Designing a minibinder against a Morganellaceae plasmid stabilization protein

How can a small helical protein cover a surface that mixes hydrocarbon side chains, loop backbone and positive charges? Burying nonpolar surface is generally favorable, but polar groups that give up water need new partners. This site on a plasmid stabilization protein from Morganellaceae poses both problems at once.

Target sequence: MITISWEETAQTDREKIYLYFFEQAGLLLADEIDAKFVEMAELLKVTPYAGIKARNSPDERYRKLVVPHFPFIMLYRYDEDMENIKILRILHTARRIAGLF

Starting binder, 94 residues: GIELIPLAERRRILRPFEERISRVGSRYQRAVEEAEDLLDRRLAAGVDPEEAEGRYNARFAEIQRRNDRLSSEVLRDFFRALREAEERARRAAQ

Computed backbone of the complex, before any changes:
């Protein structure tokens, strides 16, 4: 059974994104976006290869999952031998939408 | 849950989904990179930054809407296939 762990950096990303959207649009949207991150992490337990290979990464275990409906990607590493997915970062996909990362 | 589905059937559902969603993700990534490259070229050419960024934001919104539609279709098809397979497995176990 594949387990999910969240790196400290990814938890920090989640907190920053949550606070930003809470301030800009309120609790409902902030909750919806954060819930989507959790939902997508749970999807990876079923389909760990759903993400695309991360370019300029140490090896093939690093992947990026584009989050539907919101402009984010989840950078993760799937260790097949340990059956573990580690969520490393949540990154905004648009460089010019300032303030998130 | 999904564990009720025979392994071979589960693999037949999971593999196409991974292929489709990865293609959607790759298309999205390329489109965003192209939009960013165009923004950079306009700025280097001396286009007013507010105008160049406005065009970039409009293009990004288009890219985002397309990705939302494509990814929603893939996810919808995937979860439907899983639910149908789970129901078949449950009935077979009765």
């Amino acid at each position: 059974m594949i387990t999910i762990s969240w790196e400290e950096t990814a938890q920090t990303d989640r907190e920053k994104i949550y606070l930003y959207f809470f301030e800009q649009a309120g609790l409902l949207l902030a909750d919806e976006i954060d819930a989507k991150f959790v939902e997508m992490a749970e999807l990876l337990k079923v389909t760990p290869y759903a993400g695309i290979k991360a370019r300029n990464s140490p090896d093939e275990r690093y992947r990026k999952l584009v989050v539907p409906h919101f402009p984010f990607i989840m950078l993760y590493r799937y260790d097949e031998d340990m059956e573990n997915i580690k969520i490393l970062r949540i990154l905004h996909t648009a460089r010019r939408i300032a303030g998130l990362f | 849950g999904i564990e009720l589905i025979p392994l071979a059937e589960r693999r037949r559902i999971l593999r196409p989904f991974e292929e489709r969603i990865s293609r959607v993700g790759s298309r999205y990534q390329r489109a965003v990179e192209e939009a960013e490259d165009l923004l950079d070229r306009r700025l280097a050419a001396g286009v007013d930054p507010e105008e160049a960024e406005g065009r970039y934001n409009a293009r990004f919104a288009e890219i985002q809407r397309r990705n939302d539609r494509l990814s929603s279709e893939v996810l919808r098809d995937f979860f439907r296939a899983l639910r149908e397979a789970e129901e078949r497995a449950r009935r077979a176990a009765q």

All structures and binding effects here are predictions from computer-built interfaces, not measurements. Each mutant carries one replacement in the binder and is compared with the parent sequence, meaning the best design up to that point.

1. Binder L14, in helix 1, only grazes target V46 and T47. How is binding affected by L14K? Prediction: Negatively, so the parent sequence stays. The mutant has no reliably modelled position on the target. A charge may be poorly tolerated beside the target's nonpolar V46.

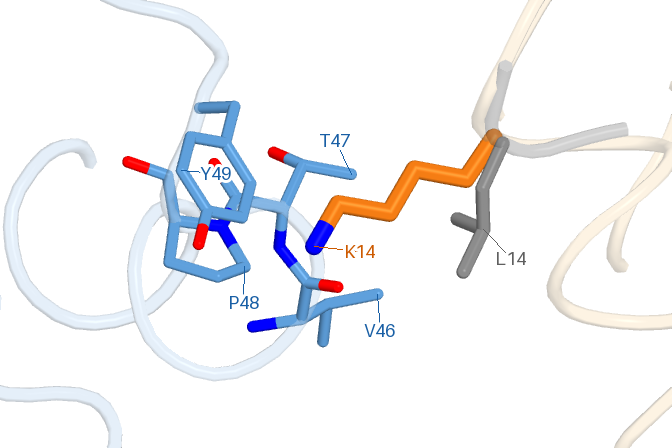
L14K overlaid on the parent pose near target V46 and T47, with the old side chain gray, the new one orange and target residues blue. Each close-up shows one of several predicted models, with close polar atoms joined by dashes; the text counts only contacts that most of the models share.

2. Binder S71, in helix 2, rests against target P68. If you tried S71R, what outcome for binding would you anticipate? Prediction: A steep decline, and serine stays. No dependable arrangement of the complex emerges. Arginine is long and charged, and probably does not fit where serine approaches this target loop.

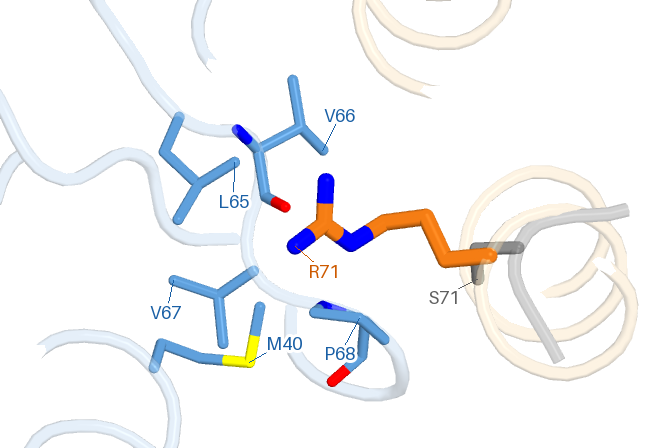
S71R overlaid on the parent pose near target V66, V67 and P68.

3. Binder Y28, in helix 1, lies against target V66 and T93 and hydrogen-bonds to the latter. Does Y28V make this a better binder? Prediction: No, a far worse one, and tyrosine stays. The mutant cannot be placed with confidence. Valine lacks both the ring's reach and its hydroxyl, so it likely gives up packing and hydrogen bonding together.

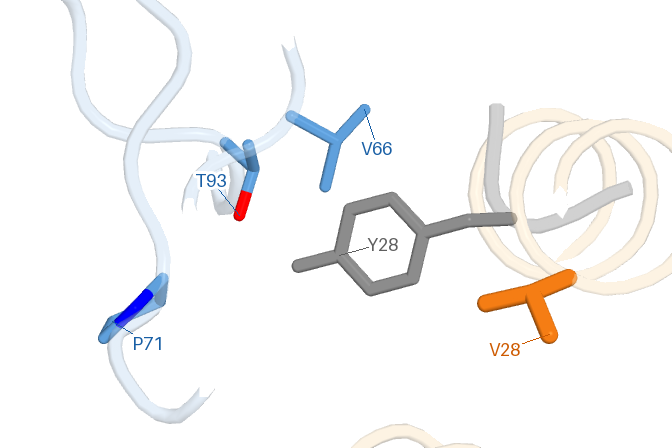
Y28V overlaid on the parent pose near target V66, P71 and T93.

4. Binder D68, in helix 2, touches target H69 and hydrogen-bonds to its backbone. Would you label D68T a gain, a loss or neutral for binding? Prediction: A large loss, so aspartate stays. The binding geometry becomes uncertain. Threonine branches close to the backbone, which may suit this helix or its fit against the target loop poorly.

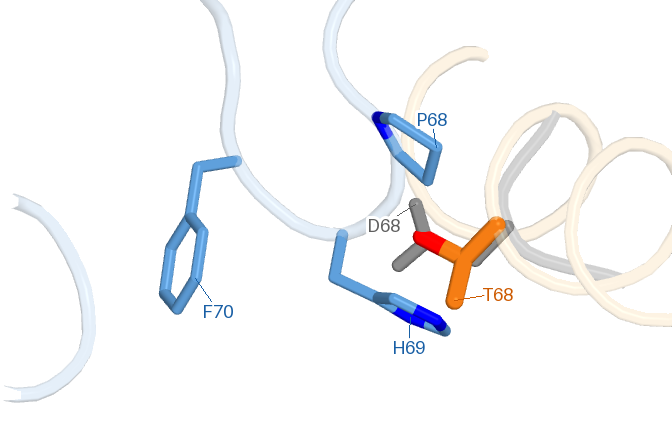
D68T overlaid on the parent pose near target P68, H69 and F70.

5. Binder E18, in helix 1, contacts target T47 and Y49. Would the E18L mutant lose grip on the target? Prediction: Yes, its grip would loosen greatly, and it is set aside. There is no trustworthy pose to inspect. Leucine's forked, nonpolar end may fit badly against this loop.

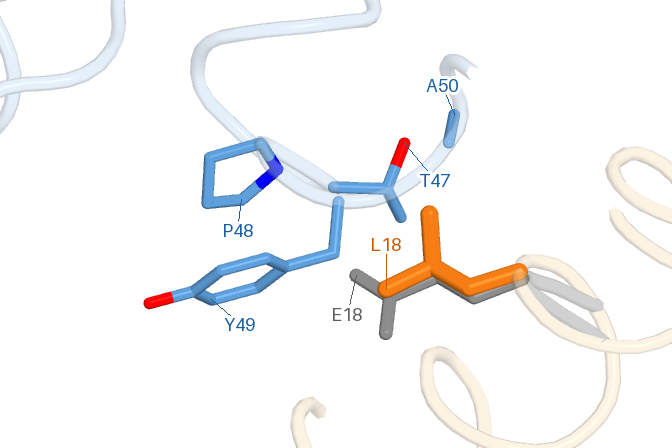
E18L overlaid on the parent pose near target T47, Y49 and A50.

6. Binder Q29, in helix 1, hydrogen-bonds to target K64. For binding, is Q29L an upgrade or a downgrade? Prediction: A large upgrade, and this mutant becomes the parent sequence. Leucine gives up the bond and nestles among target I52, V66, I73 and T93. Covering this mostly nonpolar patch probably outweighs a polar interaction that water could also supply. Elsewhere, binder L14, E18 and I21 gain contact with target V46, A50 and L43, respectively, while binder F17 loses its packing and binder S22 its hydrogen bond.

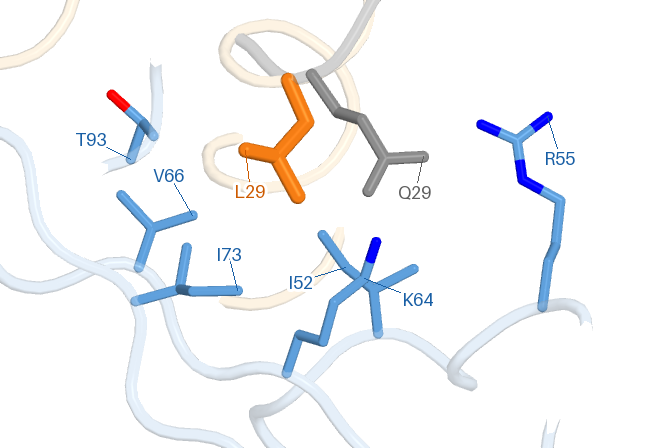
Q29L with target I52, K64, V66, I73 and T93.

7. Binder R66, in helix 2, makes no lasting contact with the target. How is binding affected by R66E? Prediction: It isn't, really, and the replacement is not kept. Glutamate also finds no partner, although binder S72 loses its hydrogen bond to target H69. The charge reversal likely lies too far from the target to matter.

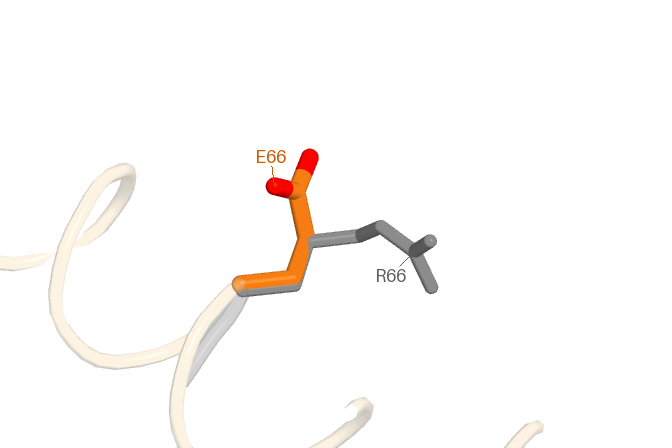
R66E, with no target residue close enough to draw.

8. In the current parent sequence, binder E18 touches target T47, Y49 and A50 and hydrogen-bonds to the Y49 backbone. What would you anticipate for binding from E18F? Prediction: A sharp decline, so glutamate stays. The mutant finds no convincing placement. A rigid ring may be too bulky for this loop, and it cannot supply the hydrogen bond.

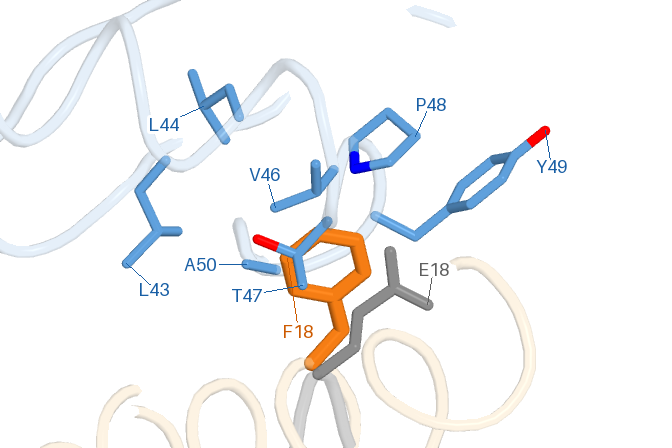
E18F overlaid on the parent pose near target T47, P48, Y49 and A50.

9. Binder D68 still touches target H69 and bonds to its backbone. Does D68L make this a better binder? Prediction: No, it is about the same, and is not kept. Leucine packs against target H69 without the bond, and binder L29 loses contact with target I52. Leucine favors helices more than threonine does, and its packing may offset the missing bond. However, D68T has a different parent sequence, so the comparison is imperfect.

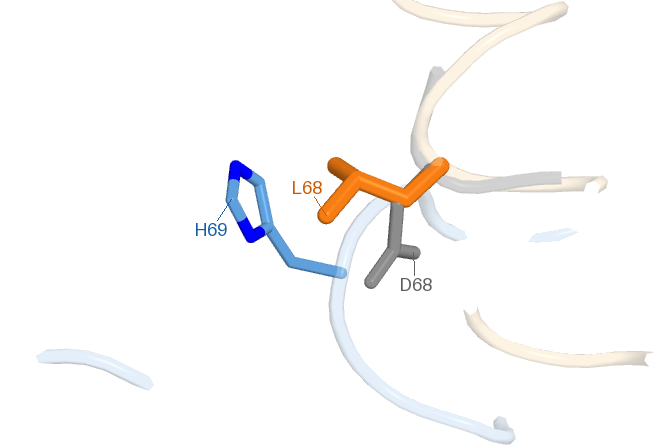
D68L beside target H69.

10. Binder E18 lies along target T47, Y49 and A50, bonded to the Y49 backbone. Is E18V a gain, a loss or neutral for binding? Prediction: Neutral, and the parent sequence stands. Valine retains only the packing against target Y49 and A50. Binder F17 and S22 recover their contacts, while packing with target I52 is lost. Compact valine may fit where leucine and phenylalanine do not, though E18L is tested without Q29L.

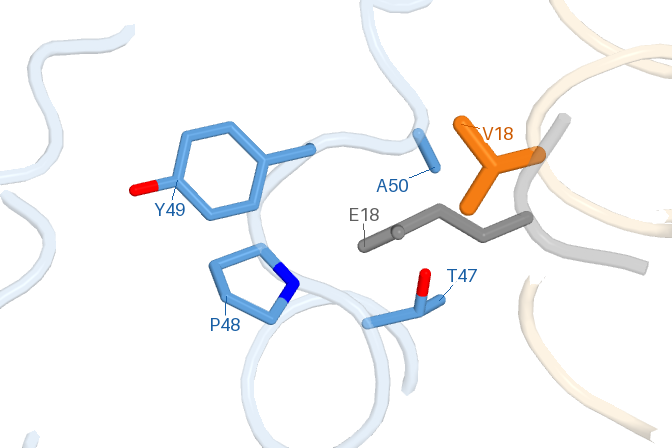
E18V with target T47, P48, Y49 and A50.

11. Binder L7, early in helix 1, has no consistent target partner. Would the L7V mutant lose grip? Prediction: No, its grip stays about the same, and leucine is retained. Valine makes no steady contact either, so this modest trim probably falls outside the interface.

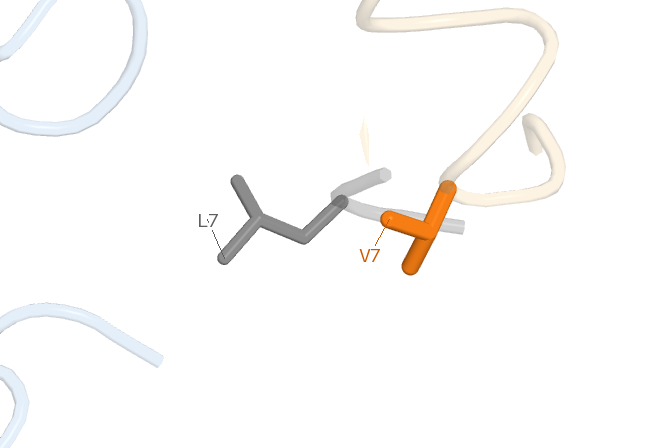
L7V with the old binder overlaid on the new pose and no target residue near enough to draw.

12. Binder E33, in helix 1, forms a salt bridge with target R55. For binding, is E33I an upgrade or a downgrade? Prediction: A large downgrade, and it is dropped. Isoleucine has no steady target contact, and contacts shift around binder L14, F17 and E18. The likely cost is the lost charge pair, which a hydrocarbon cannot replace.

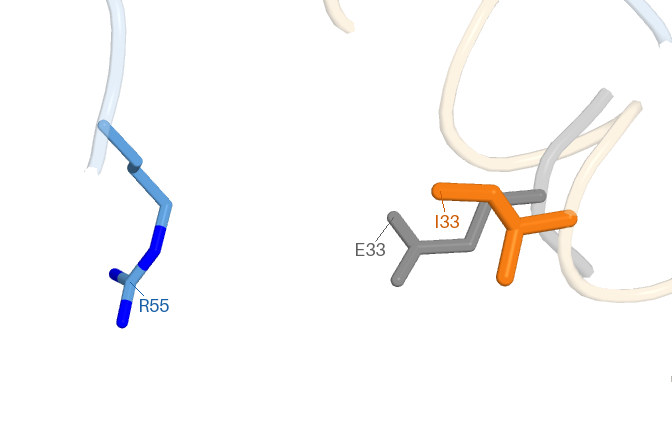
E33I beside target R55.

13. Binder Y28 sets its ring against target V66 and T93 and hydrogen-bonds to T93. How is binding affected by Y28E? Prediction: Very negatively, so tyrosine stays. Glutamate only brushes those residues, and new hydrogen bonds elsewhere, including binder R11 to target Y78, do not compensate. Together with Y28V, this suggests that neither a polar side chain nor a small nonpolar one can stand in for tyrosine.

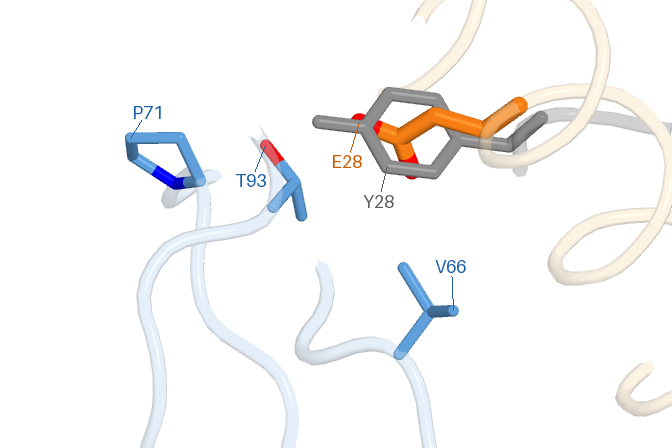
Y28E with target V66, P71 and T93.

14. Binder Q64, in helix 2, leans on target P71. If you tried Q64W, what would you expect for binding? Prediction: A decline, and glutamine stays. Tryptophan reaches both target H69 and P71, and some contacts form elsewhere, but binder I21, E36 and L39 lose packing with target L43, A94 and R96, respectively. The large ring may gain local contact at the expense of the wider fit.

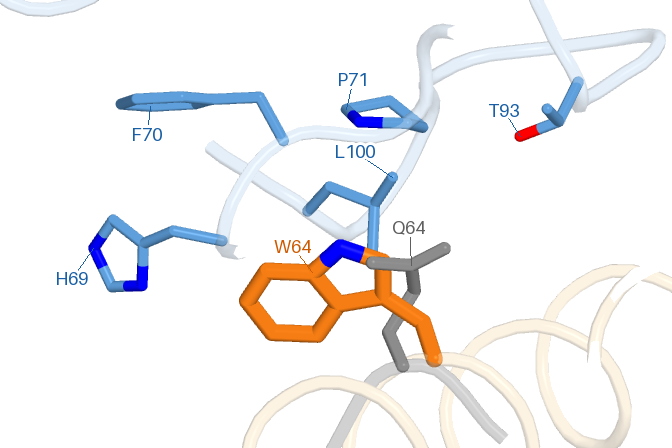
Q64W with target H69, F70, P71 and L100.

15. Binder R11, in helix 1, touches target P48. Does R11L make this a better binder? Prediction: No, a worse one, so arginine stays. Leucine holds no steady contact. Binder I21 also leaves target L43, while binder V32 meets target A94. Arginine's length may be what lets this position reach the proline.

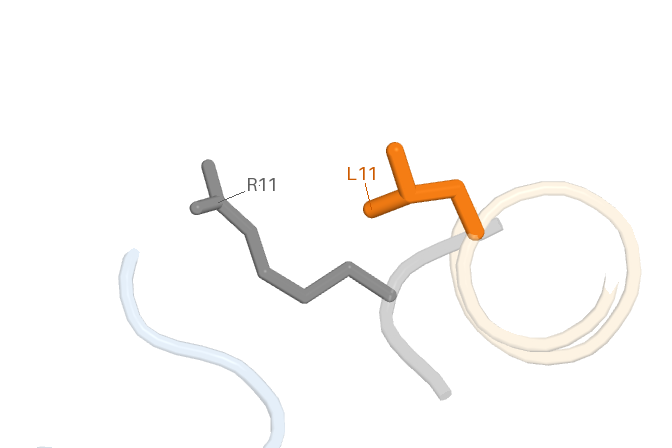
R11L with the old binder overlaid on the new pose and no target residue within drawing range.

16. Binder S71 only skims target P68 in the current parent sequence. Would you label S71K a gain, a loss or neutral for binding? Prediction: A large loss, and serine is retained. As with arginine, no reliable complex emerges. Both results suggest limited room, although they do not separate length from positive charge.

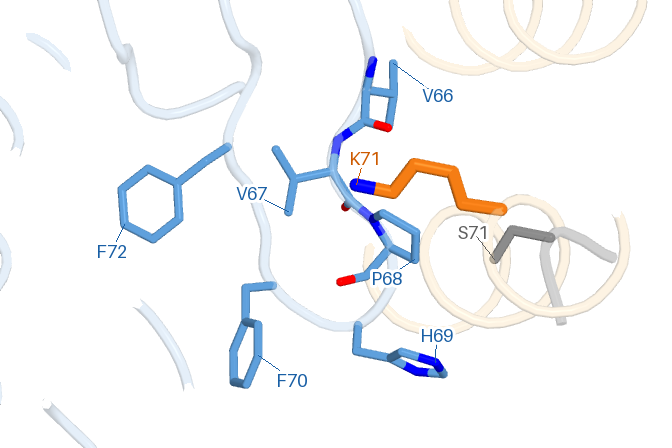
S71K overlaid on the parent pose near target V67, P68 and H69.

17. Binder E33 pairs its negative charge with target R55. Would the E33L mutant lose grip? Prediction: Yes, its grip would loosen, so glutamate stays. Leucine finds no lasting partner, and contacts rearrange along helix 1. The missing salt bridge is the likely cost shared with E33I, but the contacts do not clearly explain why isoleucine fares worse.

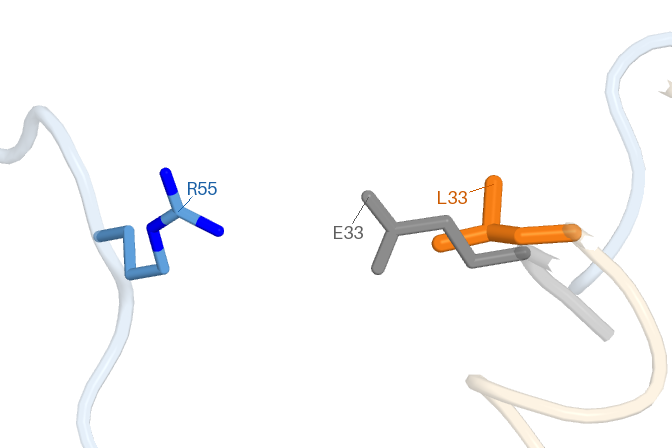
E33L beside target R55.

18. Binder Q64 sits against target P71. For binding, is Q64T an upgrade or a downgrade? Prediction: A downgrade, and it is not kept. Threonine loses the proline and scarcely reaches target H69. Farther along the helix, binder S72 and L75 lose contacts with the same target loop. Considering Q64W too, glutamine seems to offer enough reach without excess bulk.

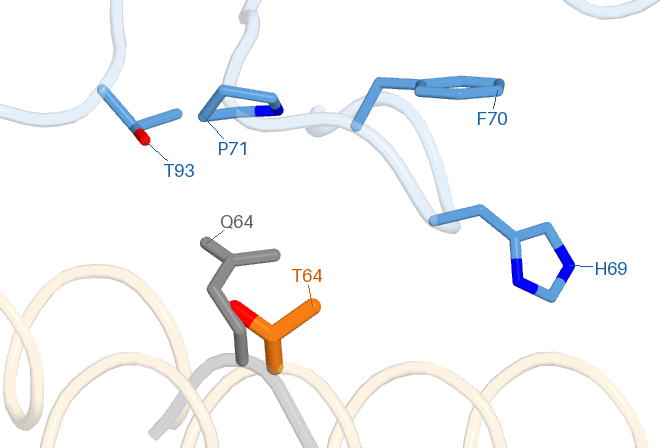
Q64T with target H69, F70, P71 and T93.

19. Binder I21, in helix 1, contacts target L43 and A50. How is binding affected by I21Y? Prediction: Positively, and the replacement is carried forward. Tyrosine keeps target A50, trades L43 for M40 and L65, and hydrogen-bonds to the target's V66 backbone. Binder F17 and V32 gain packing, while binder F78 loses contact with target L43 and V46. The ring probably helps by covering nonpolar surface while delivering its hydroxyl to a backbone partner.

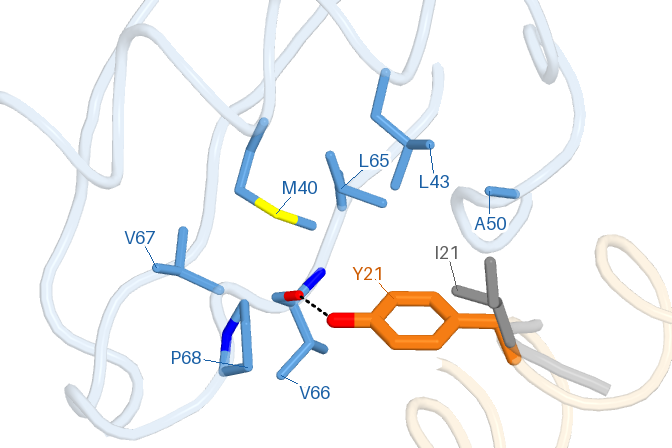
I21Y with target M40, L43, A50, L65 and V66.

The best design overall carries Q29L and I21Y. It is predicted to bind far better than the starting binder, and its interface is modelled with confidence.

Final sequence: GIELIPLAERRRILRPFEERYSRVGSRYLRAVEEAEDLLDRRLAAGVDPEEAEGRYNARFAEIQRRNDRLSSEVLRDFFRALREAEERARRAAQ

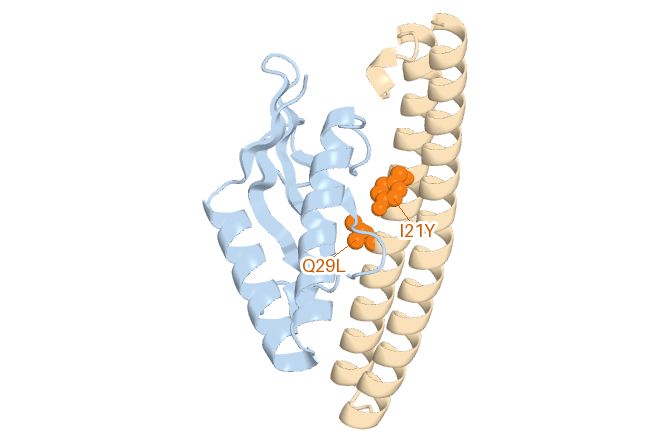
The final complex, with the target pale blue, the binder pale orange and the replaced side chains Y21 and L29 as orange spheres.

What does this target want from a binder? The predictions favor a largely nonpolar center on binder helix 1. Leucine at position 29 covers target I52, V66, I73 and T93. Tyrosines at binder positions 21 and 28 combine ring packing with hydrogen bonds, to the target's V66 backbone and to T93, respectively.

Beyond that center, the predictions favor acidic side chains facing the target's arginines. Binder E33, opposite target R55, has the most direct support. Binder E36, D37 and D40 form modelled salt bridges to the target's R95 and R96 region, but no mutant tests them.

Along the target loops, fit appears to matter most. The favored binder residues are a long arginine at 11, glutamate or compact valine at 18, glutamine at 64, aspartate or leucine at 68, and small serine at 71. The predictions argue against long, positive side chains at binder position 71, lysine at 14, leucine or phenylalanine at 18, tryptophan at 64, threonine at 64 or 68, and giving up the tyrosine at 28 or the charge at 33. The replacements at binder positions 7 and 66, away from the target, make little predicted difference.